# Minibinder mutations against a Theionarchaea rubrerythrin domain

The target was a rubrerythrin diiron-binding domain-containing protein from unclassified Theionarchaea.

Target sequence: MEDDAHVLATALELERKGFTFYSEAAKKTENETGKKMFSQLAKEEEEHIGKIKKMFSNLYPQNNHKEIPLFNAEISEYSGEIDAIRIGIDMEKKSIEFYKNRAKGNLKSLFNELIEFEKEHLELLQAELDYVQKTGFWFDYFESSLED

Starting binder sequence: MVDVDFSALKTEEELAAAYQRARREGGEDASRYAYAAILNSPEMPTEKKREFIFTTYLLKRQDRARRRR

Modelled complex:
Amino acid sequence: MEDDAHVLATALELERKGFTFYSEAAKKTENETGKKMFSQLAKEEEEHIGKIKKMFSNLYPQNNHKEIPLFNAEISEYSGEIDAIRIGIDMEKKSIEFYKNRAKGNLKSLFNELIEFEKEHLELLQAELDYVQKTGFWFDYFESSLED
Amino acid sequence: MVDVDFSALKTEEELAAAYQRARREGGEDASRYAYAAILNSPEMPTEKKREFIFTTYLLKRQDRARRRR
Repeated sequence: MEDDAHVLATALELERKGFTFYSEAAKKTENETGKKMFSQLAKEEEEHIGKIKKMFSNLYPQNNHKEIPLFNAEISEYSGEIDAIRIGIDMEKKSIEFYKNRAKGNLKSLFNELIEFEKEHLELLQAELDYVQKTGFWFDYFESSLED
Repeated sequence: MVDVDFSALKTEEELAAAYQRARREGGEDASRYAYAAILNSPEMPTEKKREFIFTTYLLKRQDRARRRR
């Protein structure tokens, strides 16, 4: 059983990793839509950081001067926008799993809210991946039916 | 319900406006139909479909923010 302070510190680490990753992806991505998407996701991860810090302050008001340690972001090496989107999908899935397993007690409302945001991130990333790959899933499948 | 022939709409702006109208007037079901019809439209290039996907994400974010005040 983890206490709430440890859980919130881990949540903060996950969100900071996401913020750092999406910020870097926005810089490296050349496609305009991809840049805007990663920039928006970085902004939203930063908003999550703020919510987590606020919850920490509410539960531990006597710790107002204690900074949560910054982790050294270990950013995965990747090539191009497709890899960046796939890494983002993996990060969002891992964050959802973390929050679902710990959405109880004092953290239940916050973590349920964060789960909904991360699910929306996952849906966006998956939809964009389908078009970045130019897969148009039905288009490739029905290529032979175009001759009908 | 929304009675729009999406095949007659020619620009991304027209298609986005049709989506927003379906969303306002027809609820979740109408907006899902409009979303799928727009993404299947032969009139919209793949890159513009990416822009549409992101734009609809932003609209959902704005709606949530307005409910929160």

None of these binders was made or tested, and every structure and binding effect described is a prediction.

Variant 1. With I53F and R61Y, the complex was predicted to be far more loosely bound than the starting design, the initial reference. In the binder's third helix, Ile53 had rested against target Ala127, Glu128 and Tyr131, while Arg61 formed salt bridges with target Glu44 and Glu47. The variant could not be placed reliably. Crowding at 53 and loss of charge at 61 were both plausible causes.

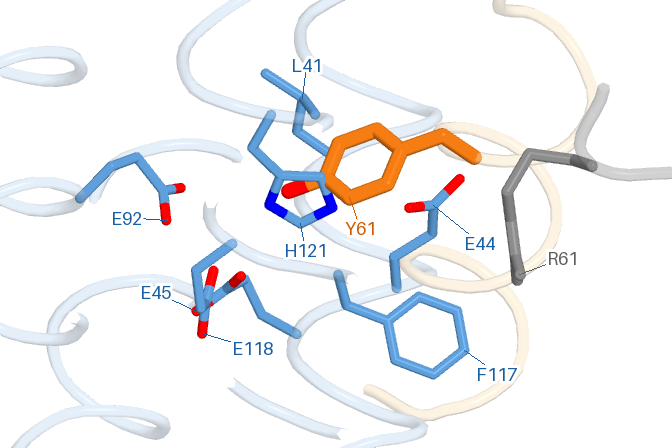
R61Y near target Glu44, Phe117 and His121, with the old side chain in gray, the new one in orange and target residues in blue. The close-ups each come from a single predicted structure, whose polar contacts are dashed; the text goes by what most predictions agree on, which may be fewer bonds.

Variant 2. S31N and A34I, in the second helix, gave tighter predicted binding, and this variant became the reference. Neither position touched the target steadily before or after. Elsewhere, binder Tyr35 gained contact with target Leu124, Thr46 with target Thr135, and Lys60 formed a salt bridge with target Glu120. The mutations may have helped indirectly, by changing how the helices sat.

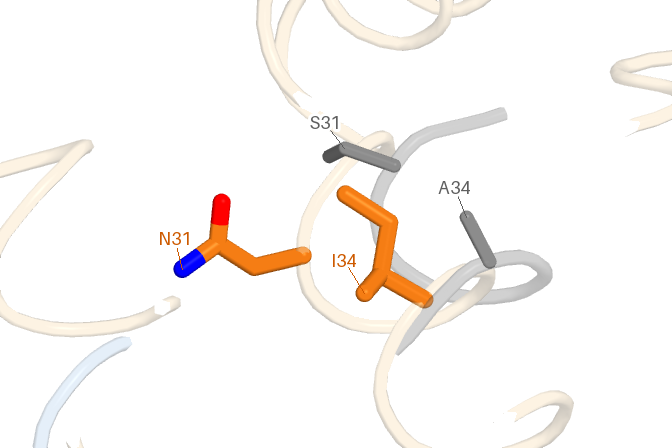
S31N and A34I, with no target residue close enough to be drawn.

Variant 3. The T46N and F54Y variant was judged about equivalent to the reference in predicted binding and was not kept. Binder Thr46 had leaned on target Tyr131 and Thr135, whereas Asn46 only grazed Tyr131. Tyr54 preserved the phenylalanine's contacts with target Lys36, Met37 and Gln40, adding Thr33 and a hydrogen bond to the Lys36 backbone. The site appeared to accept a hydroxyl, although a gain there could have offset a loss at 46.

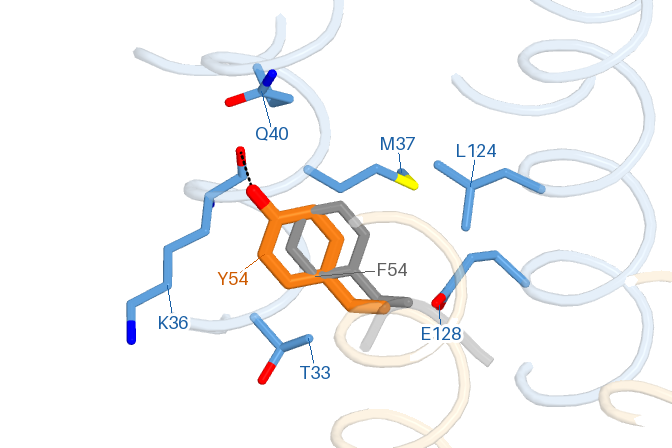
F54Y beside target Thr33, Lys36, Met37 and Gln40.

Variant 4. With E51R and F54K, predicted binding was far weaker. Binder Glu51 had only brushed target Thr33, but Phe54 had covered target Lys36, Met37 and Gln40. No dependable arrangement emerged for the variant. Replacing a ring with a flexible cation probably removed nonpolar surface and risked repulsion from Lys36, though Arg51 may have contributed.

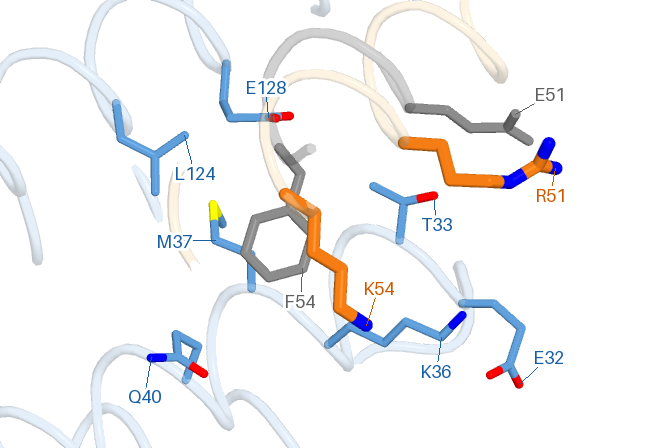
F54K and E51R near target Glu32, Thr33, Lys36 and Met37.

Variant 5. R32F and I53Y were predicted to loosen binding greatly. Binder Arg32 had lain against target Glu123, and Ile53 against target Ala127. The variant's position on the target was uncertain. This second setback involving a ring at 53 suggested limited room there, but a positive charge beside an acidic residue had also been removed.

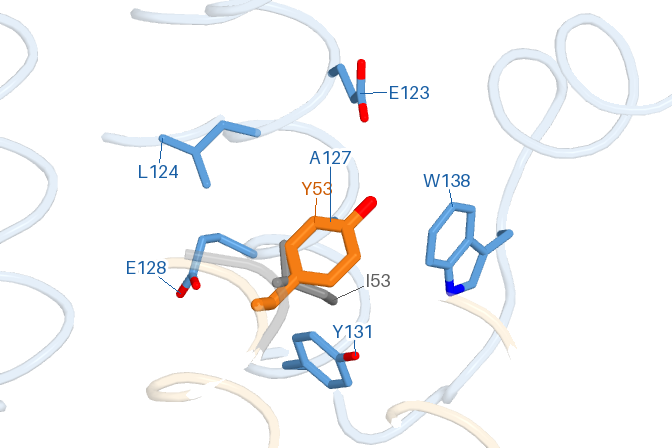
I53Y near target Leu124, Ala127, Glu128 and Tyr131.

Variant 6. The F54W and Y57H variant was judged worse in predicted binding. Binder Trp54 touched only target Lys36, giving up Met37 and Gln40. Tyr57 had hydrogen-bonded to target Glu44 and His121; the shorter His57 kept the Glu44 bond and contact with Glu120 and Leu124, but lost His121. Binder Lys60 and Arg61 also lost salt bridges to target Glu120, although Arg61 gained one to target Glu47. Both new rings seemed to fit less completely than the originals.

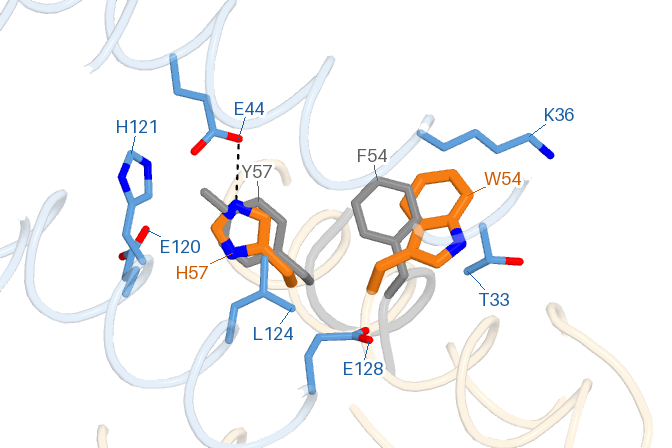
Y57H and F54W with target Lys36, Glu44, Glu120, His121 and Leu124.

Variant 7. With Y57R and L58Y, the modelled complex was much more loosely bound. Binder Tyr57 had combined its hydrogen bonds with ring contacts to target Glu120 and Leu124, and Leu58 had sat against target Gln40. The variant had no trustworthy placement. Arginine might suit the nearby glutamates by charge, but it probably could not replace the ring's fit, and Tyr58 added bulk next door.

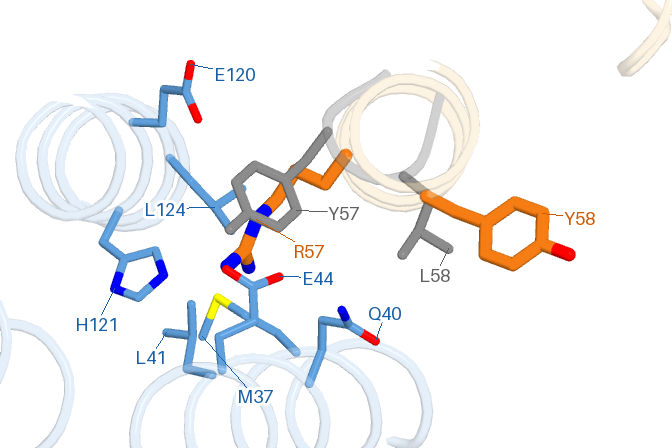
Y57R and L58Y near target Gln40, Glu44, Glu120 and His121.

Variant 8. A22V and T46N were predicted to bind the target more tightly, and both entered the reference. Position 22, in the binder's first helix, had no steady target contact with either residue. Asn46 again traded threonine's contacts with target Tyr131 and Thr135 for a light touch on Tyr131. The contacts did not explain the gain; better packing within the binder by Val22 was one possibility.

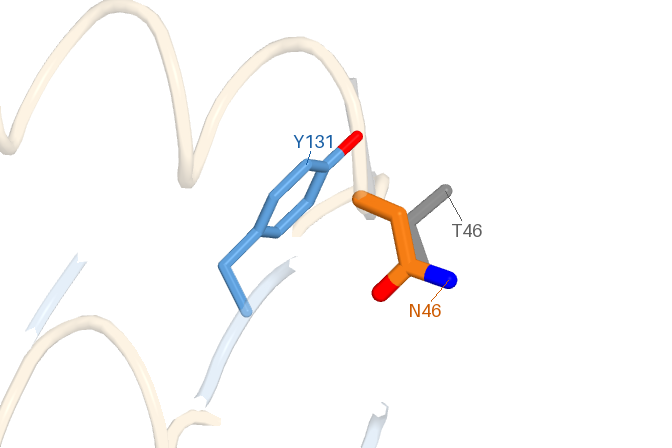
T46N beside target Tyr131.

Variant 9. The variant combining Y35N, A36P, N46M and R50K was judged far worse in predicted binding. Binder Tyr35 had covered target Glu123, Leu124 and Ala127. Arg50 had formed salt bridges with target Glu81 and Glu128 and a hydrogen bond to target Asn31, while positions 36 and 46 made little or no contact. The new complex was poorly defined. Losing the ring, putting proline in the second helix and losing arginine's spread of hydrogen-bond donors could each have hurt.

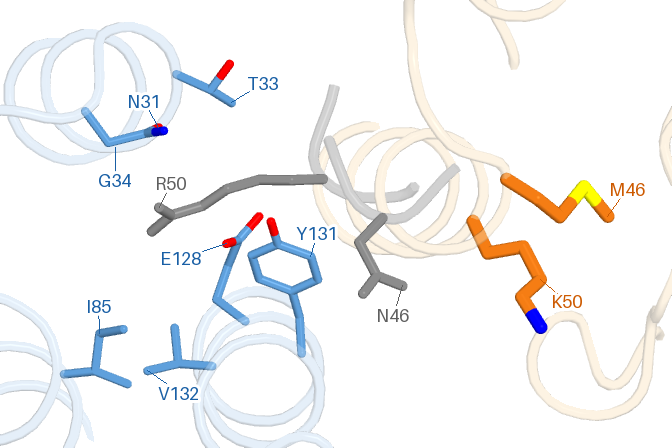
R50K and N46M near target Asn31, Thr33, Glu128 and Tyr131.

Variant 10. With R32Q, R50M, E51F and R64P, predicted binding fell sharply. The binder shifted on the target. Its Gln32 held target Glu123 by a hydrogen bond in place of a salt bridge. Met50 still lay against target Thr33 and Tyr131 but lacked arginine's polar bonds, and Phe51 hardly reached Thr33. Pro64 lost the salt bridge to target Glu120 and contact with Phe117. Removing these positive charges from an acidic surface was a likely cause, perhaps compounded by proline distorting the helix.

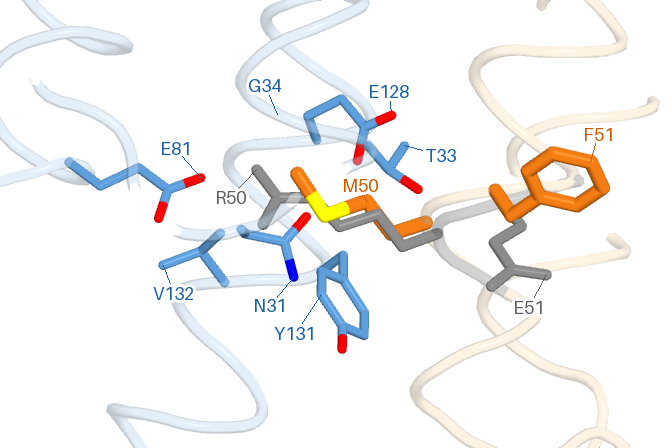
R50M and E51F with target Asn31, Thr33, Glu81, Glu128 and Tyr131.

Variant 11. N40R and E43R left predicted binding about level with the reference and were not kept. Binder position 40, in the second helix, and position 43, in the following loop, made no steady target contact before or after. Extra positive charge seemed to offer little without an acidic partner to pair with.

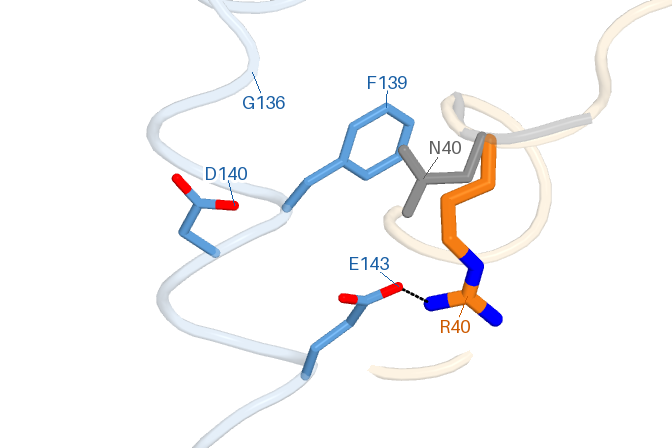
N40R near target Gly136, Phe139, Asp140 and Glu143.

Variant 12. The V22A, N31S, N46E and I53K variant was judged to have far weaker predicted binding. Binder Val22 had been clear of the target, Asn31 and Asn46 had skimmed target Glu123 and Tyr131 respectively, and Ile53 had rested on target Ala127. The variant's placement was unreliable. It undid two earlier mutations, added an acid facing an acidic target and put a charge at a nonpolar contact, so no single cause could be assigned.

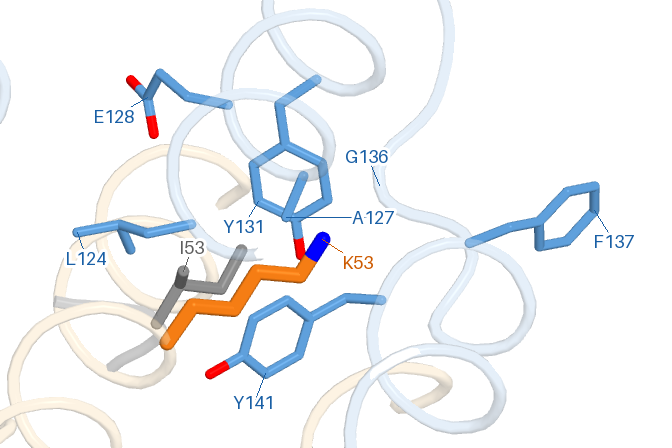
I53K near target Leu124, Ala127, Glu128 and Tyr131.

Variant 13. With G26L, L39I, I53V and R61K, the complex was predicted to be more tightly bound, and all four were carried forward. Binder position 26 remained off the interface. Leu39 had touched target Asp130 and Tyr131, whereas Ile39 met Ala127, Tyr131 and Lys134. The smaller Val53 lightly touched target Leu124, Ala127 and Glu128. Lys61 kept the salt bridge to target Glu44 but gave up target Glu47 and Phe117. An unfavorable approach of binder Arg68 to target Lys51 also disappeared. A closer fit around Ala127 may have helped, but no mutation was isolated.

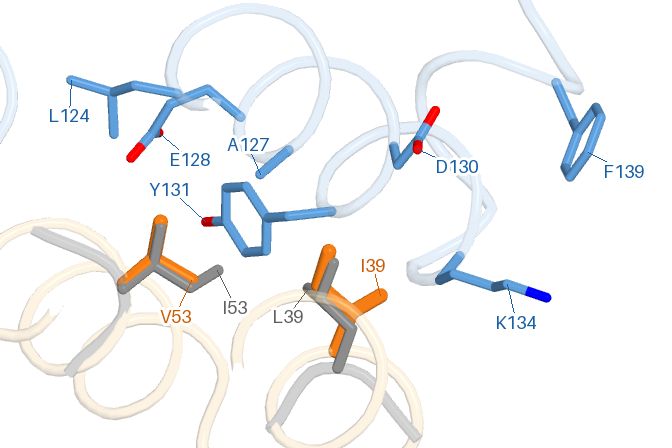
L39I and I53V with target Leu124, Ala127, Asp130, Tyr131 and Lys134.

Variant 14. Y35L, R50V, L58S and K60R gave much looser predicted binding. The mutations removed binder Tyr35's ring from target Leu124 and Ala127, Arg50's charge from target Glu81 and Glu128, and Leu58's bulk from target Gln40. Only K60R, opposite target Glu120, preserved its chemistry. The variant could not be positioned with any certainty, plausibly because several contact sites had shrunk at once.

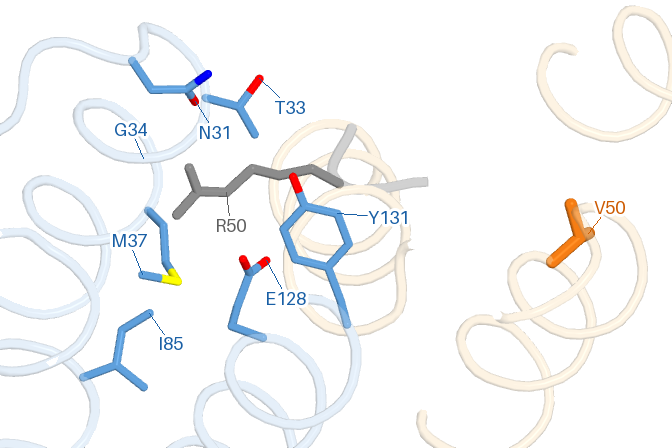
R50V near target Thr33, Met37, Glu128 and Tyr131.

Variant 15. The Y35E and E47S variant was judged far worse in predicted binding. Binder Glu35 lost tyrosine's contacts with target Leu124 and Ala127 and placed a negative charge beside target Glu123. Ser47 lost the hydrogen bonds that binder Glu47 had made to target Asn31 and Thr33, presumably being too short. Binder Arg68 also moved back near target Lys51. Both mutations removed apparently useful interactions, and their shares could not be separated.

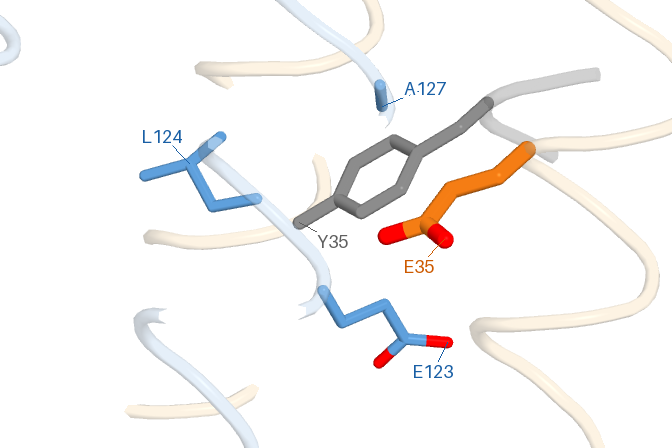
Y35E beside target Glu123, Leu124 and Ala127.

Variant 16. With K49Q and K61R, the modelled complex was more loosely bound. Binder Gln49 grazed target Tyr131, as the lysine had, and also Lys134. Arg61 regained its contact with target Phe117 and its salt bridge to target Glu47, so the direct contacts did not explain the decline. Binder Glu28 came close to target Glu120, and that repulsion or the charge lost at 49 may have outweighed the gains.

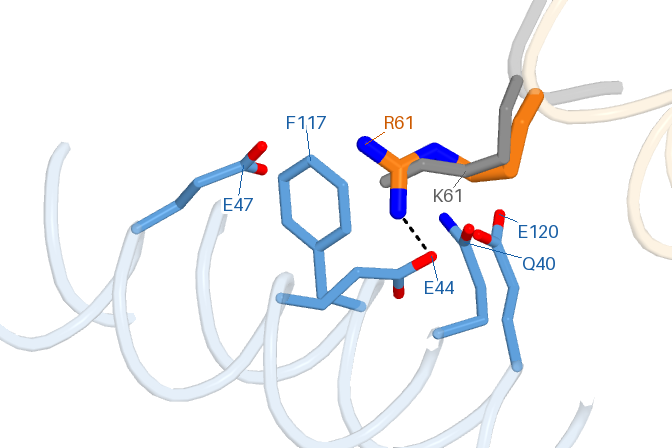
K61R with target Glu44, Glu47 and Phe117.

Variant 17. I39V and E51D were predicted to weaken binding greatly. Binder Ile39 had lain against target Ala127, Tyr131 and Lys134, and Glu51 against target Thr33. No reliable complex was obtained. Each mutation removed just one carbon, so the size of the loss was hard to explain, though reduced reach at 39 or the poorer helix preference of both replacements may have mattered.

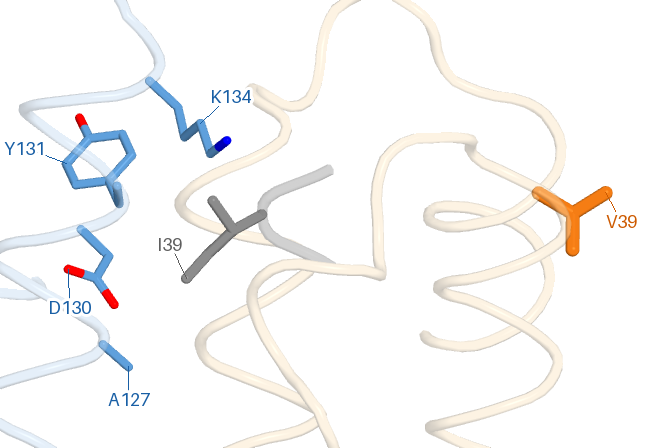
I39V near target Ala127, Asp130, Tyr131 and Lys134.

Variant 18. The R50H and E51V variant was judged better in predicted binding and became the reference. Binder His50 gave up arginine's salt bridges and its bond to target Asn31. Instead it hydrogen-bonded to target Glu81, Glu128, Tyr131 and the Gly34 backbone, and reached Met37. Val51 kept the contact with target Thr33 while removing a negative charge. Binder Arg32, Tyr35 and Ile39 all gained contact with target Trp138. A compact polar ring appeared to suit the site at 50, although Val51 may have shared the credit.

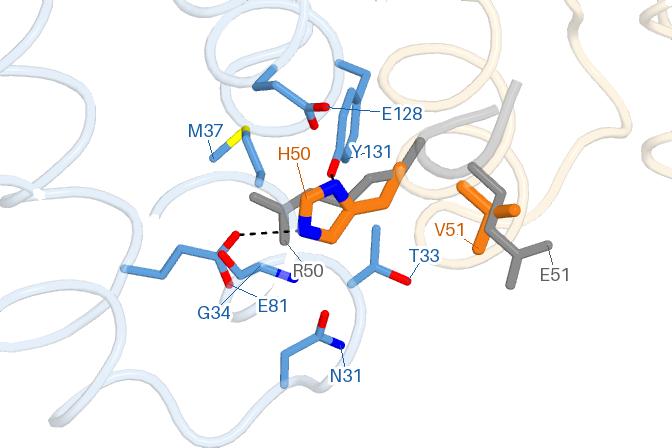
R50H and E51V with target Thr33, Gly34, Met37, Glu81, Glu128 and Tyr131.

Variant 19. With K49I and R64M, predicted binding was far looser. Binder Lys49 had lain along target Tyr131, while Arg64 formed salt bridges with target Glu116 and Glu120 and touched Phe117. The variant's placement was uncertain. Methionine could not form those salt bridges, a likely cost, and the second charge lost at 49 may have added to it.

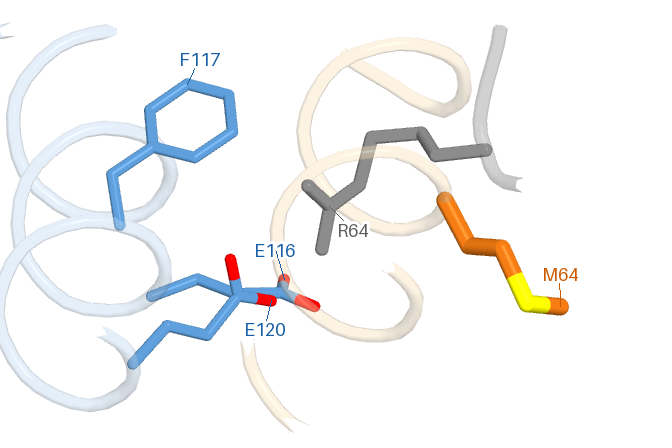
R64M near target Glu116, Phe117 and Glu120.

The best design overall was variant 18, predicted to bind far better than the start and with a confidently modelled interface. It carried A22V, G26L, S31N, A34I, L39I, T46N, R50H, E51V, I53V and R61K.

Final binder sequence: MVDVDFSALKTEEELAAAYQRVRRELGEDANRYIYAAIINSPEMPNEKKHVFVFTTYLLKKQDRARRRR

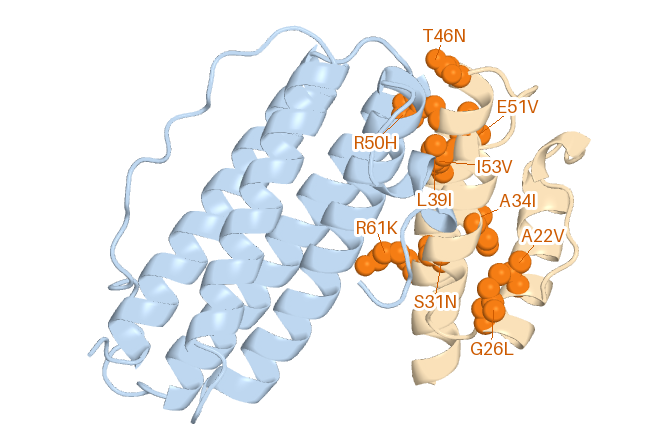
The whole final complex, with the target in pale blue, the binder in pale orange and side chains that differ from the start as orange spheres.

The predictions favored a binder whose third helix carried most of the interface, although mutations always came in groups and single-position preferences remained inferences. Binder position 50 did best with histidine, hydrogen-bonding among target Glu81, Glu128 and Tyr131. Position 53 suited a small branched side chain against target Ala127, position 54 phenylalanine or tyrosine over target Met37, and position 57 tyrosine reaching target Glu44 and His121. Binder Glu47 supplied hydrogen bonds to target Asn31 and Thr33, with Val51 alongside.

Positive residues were favored where they met the target's acids: binder Arg32 at Glu123, Lys60 at Glu120, Lys61 at Glu44, Arg64 at Glu116 and Glu120, and Arg68 at Glu113. In the second helix, binder Tyr35 and Ile39 covered target Ala127 and Trp138, while Tyr33, Ala36 and Asn40 met target Phe142, Tyr141 and Phe139 respectively in the final model.

The predictions argued against rings or lysine at binder position 53, tryptophan or lysine at 54, and lysine, methionine or valine at 50. Replacing Tyr35, Tyr57 or Lys49, shortening Ile39 or Glu47, putting proline in a contacting helix and removing charges that paired with target glutamates all accompanied weaker predicted binding.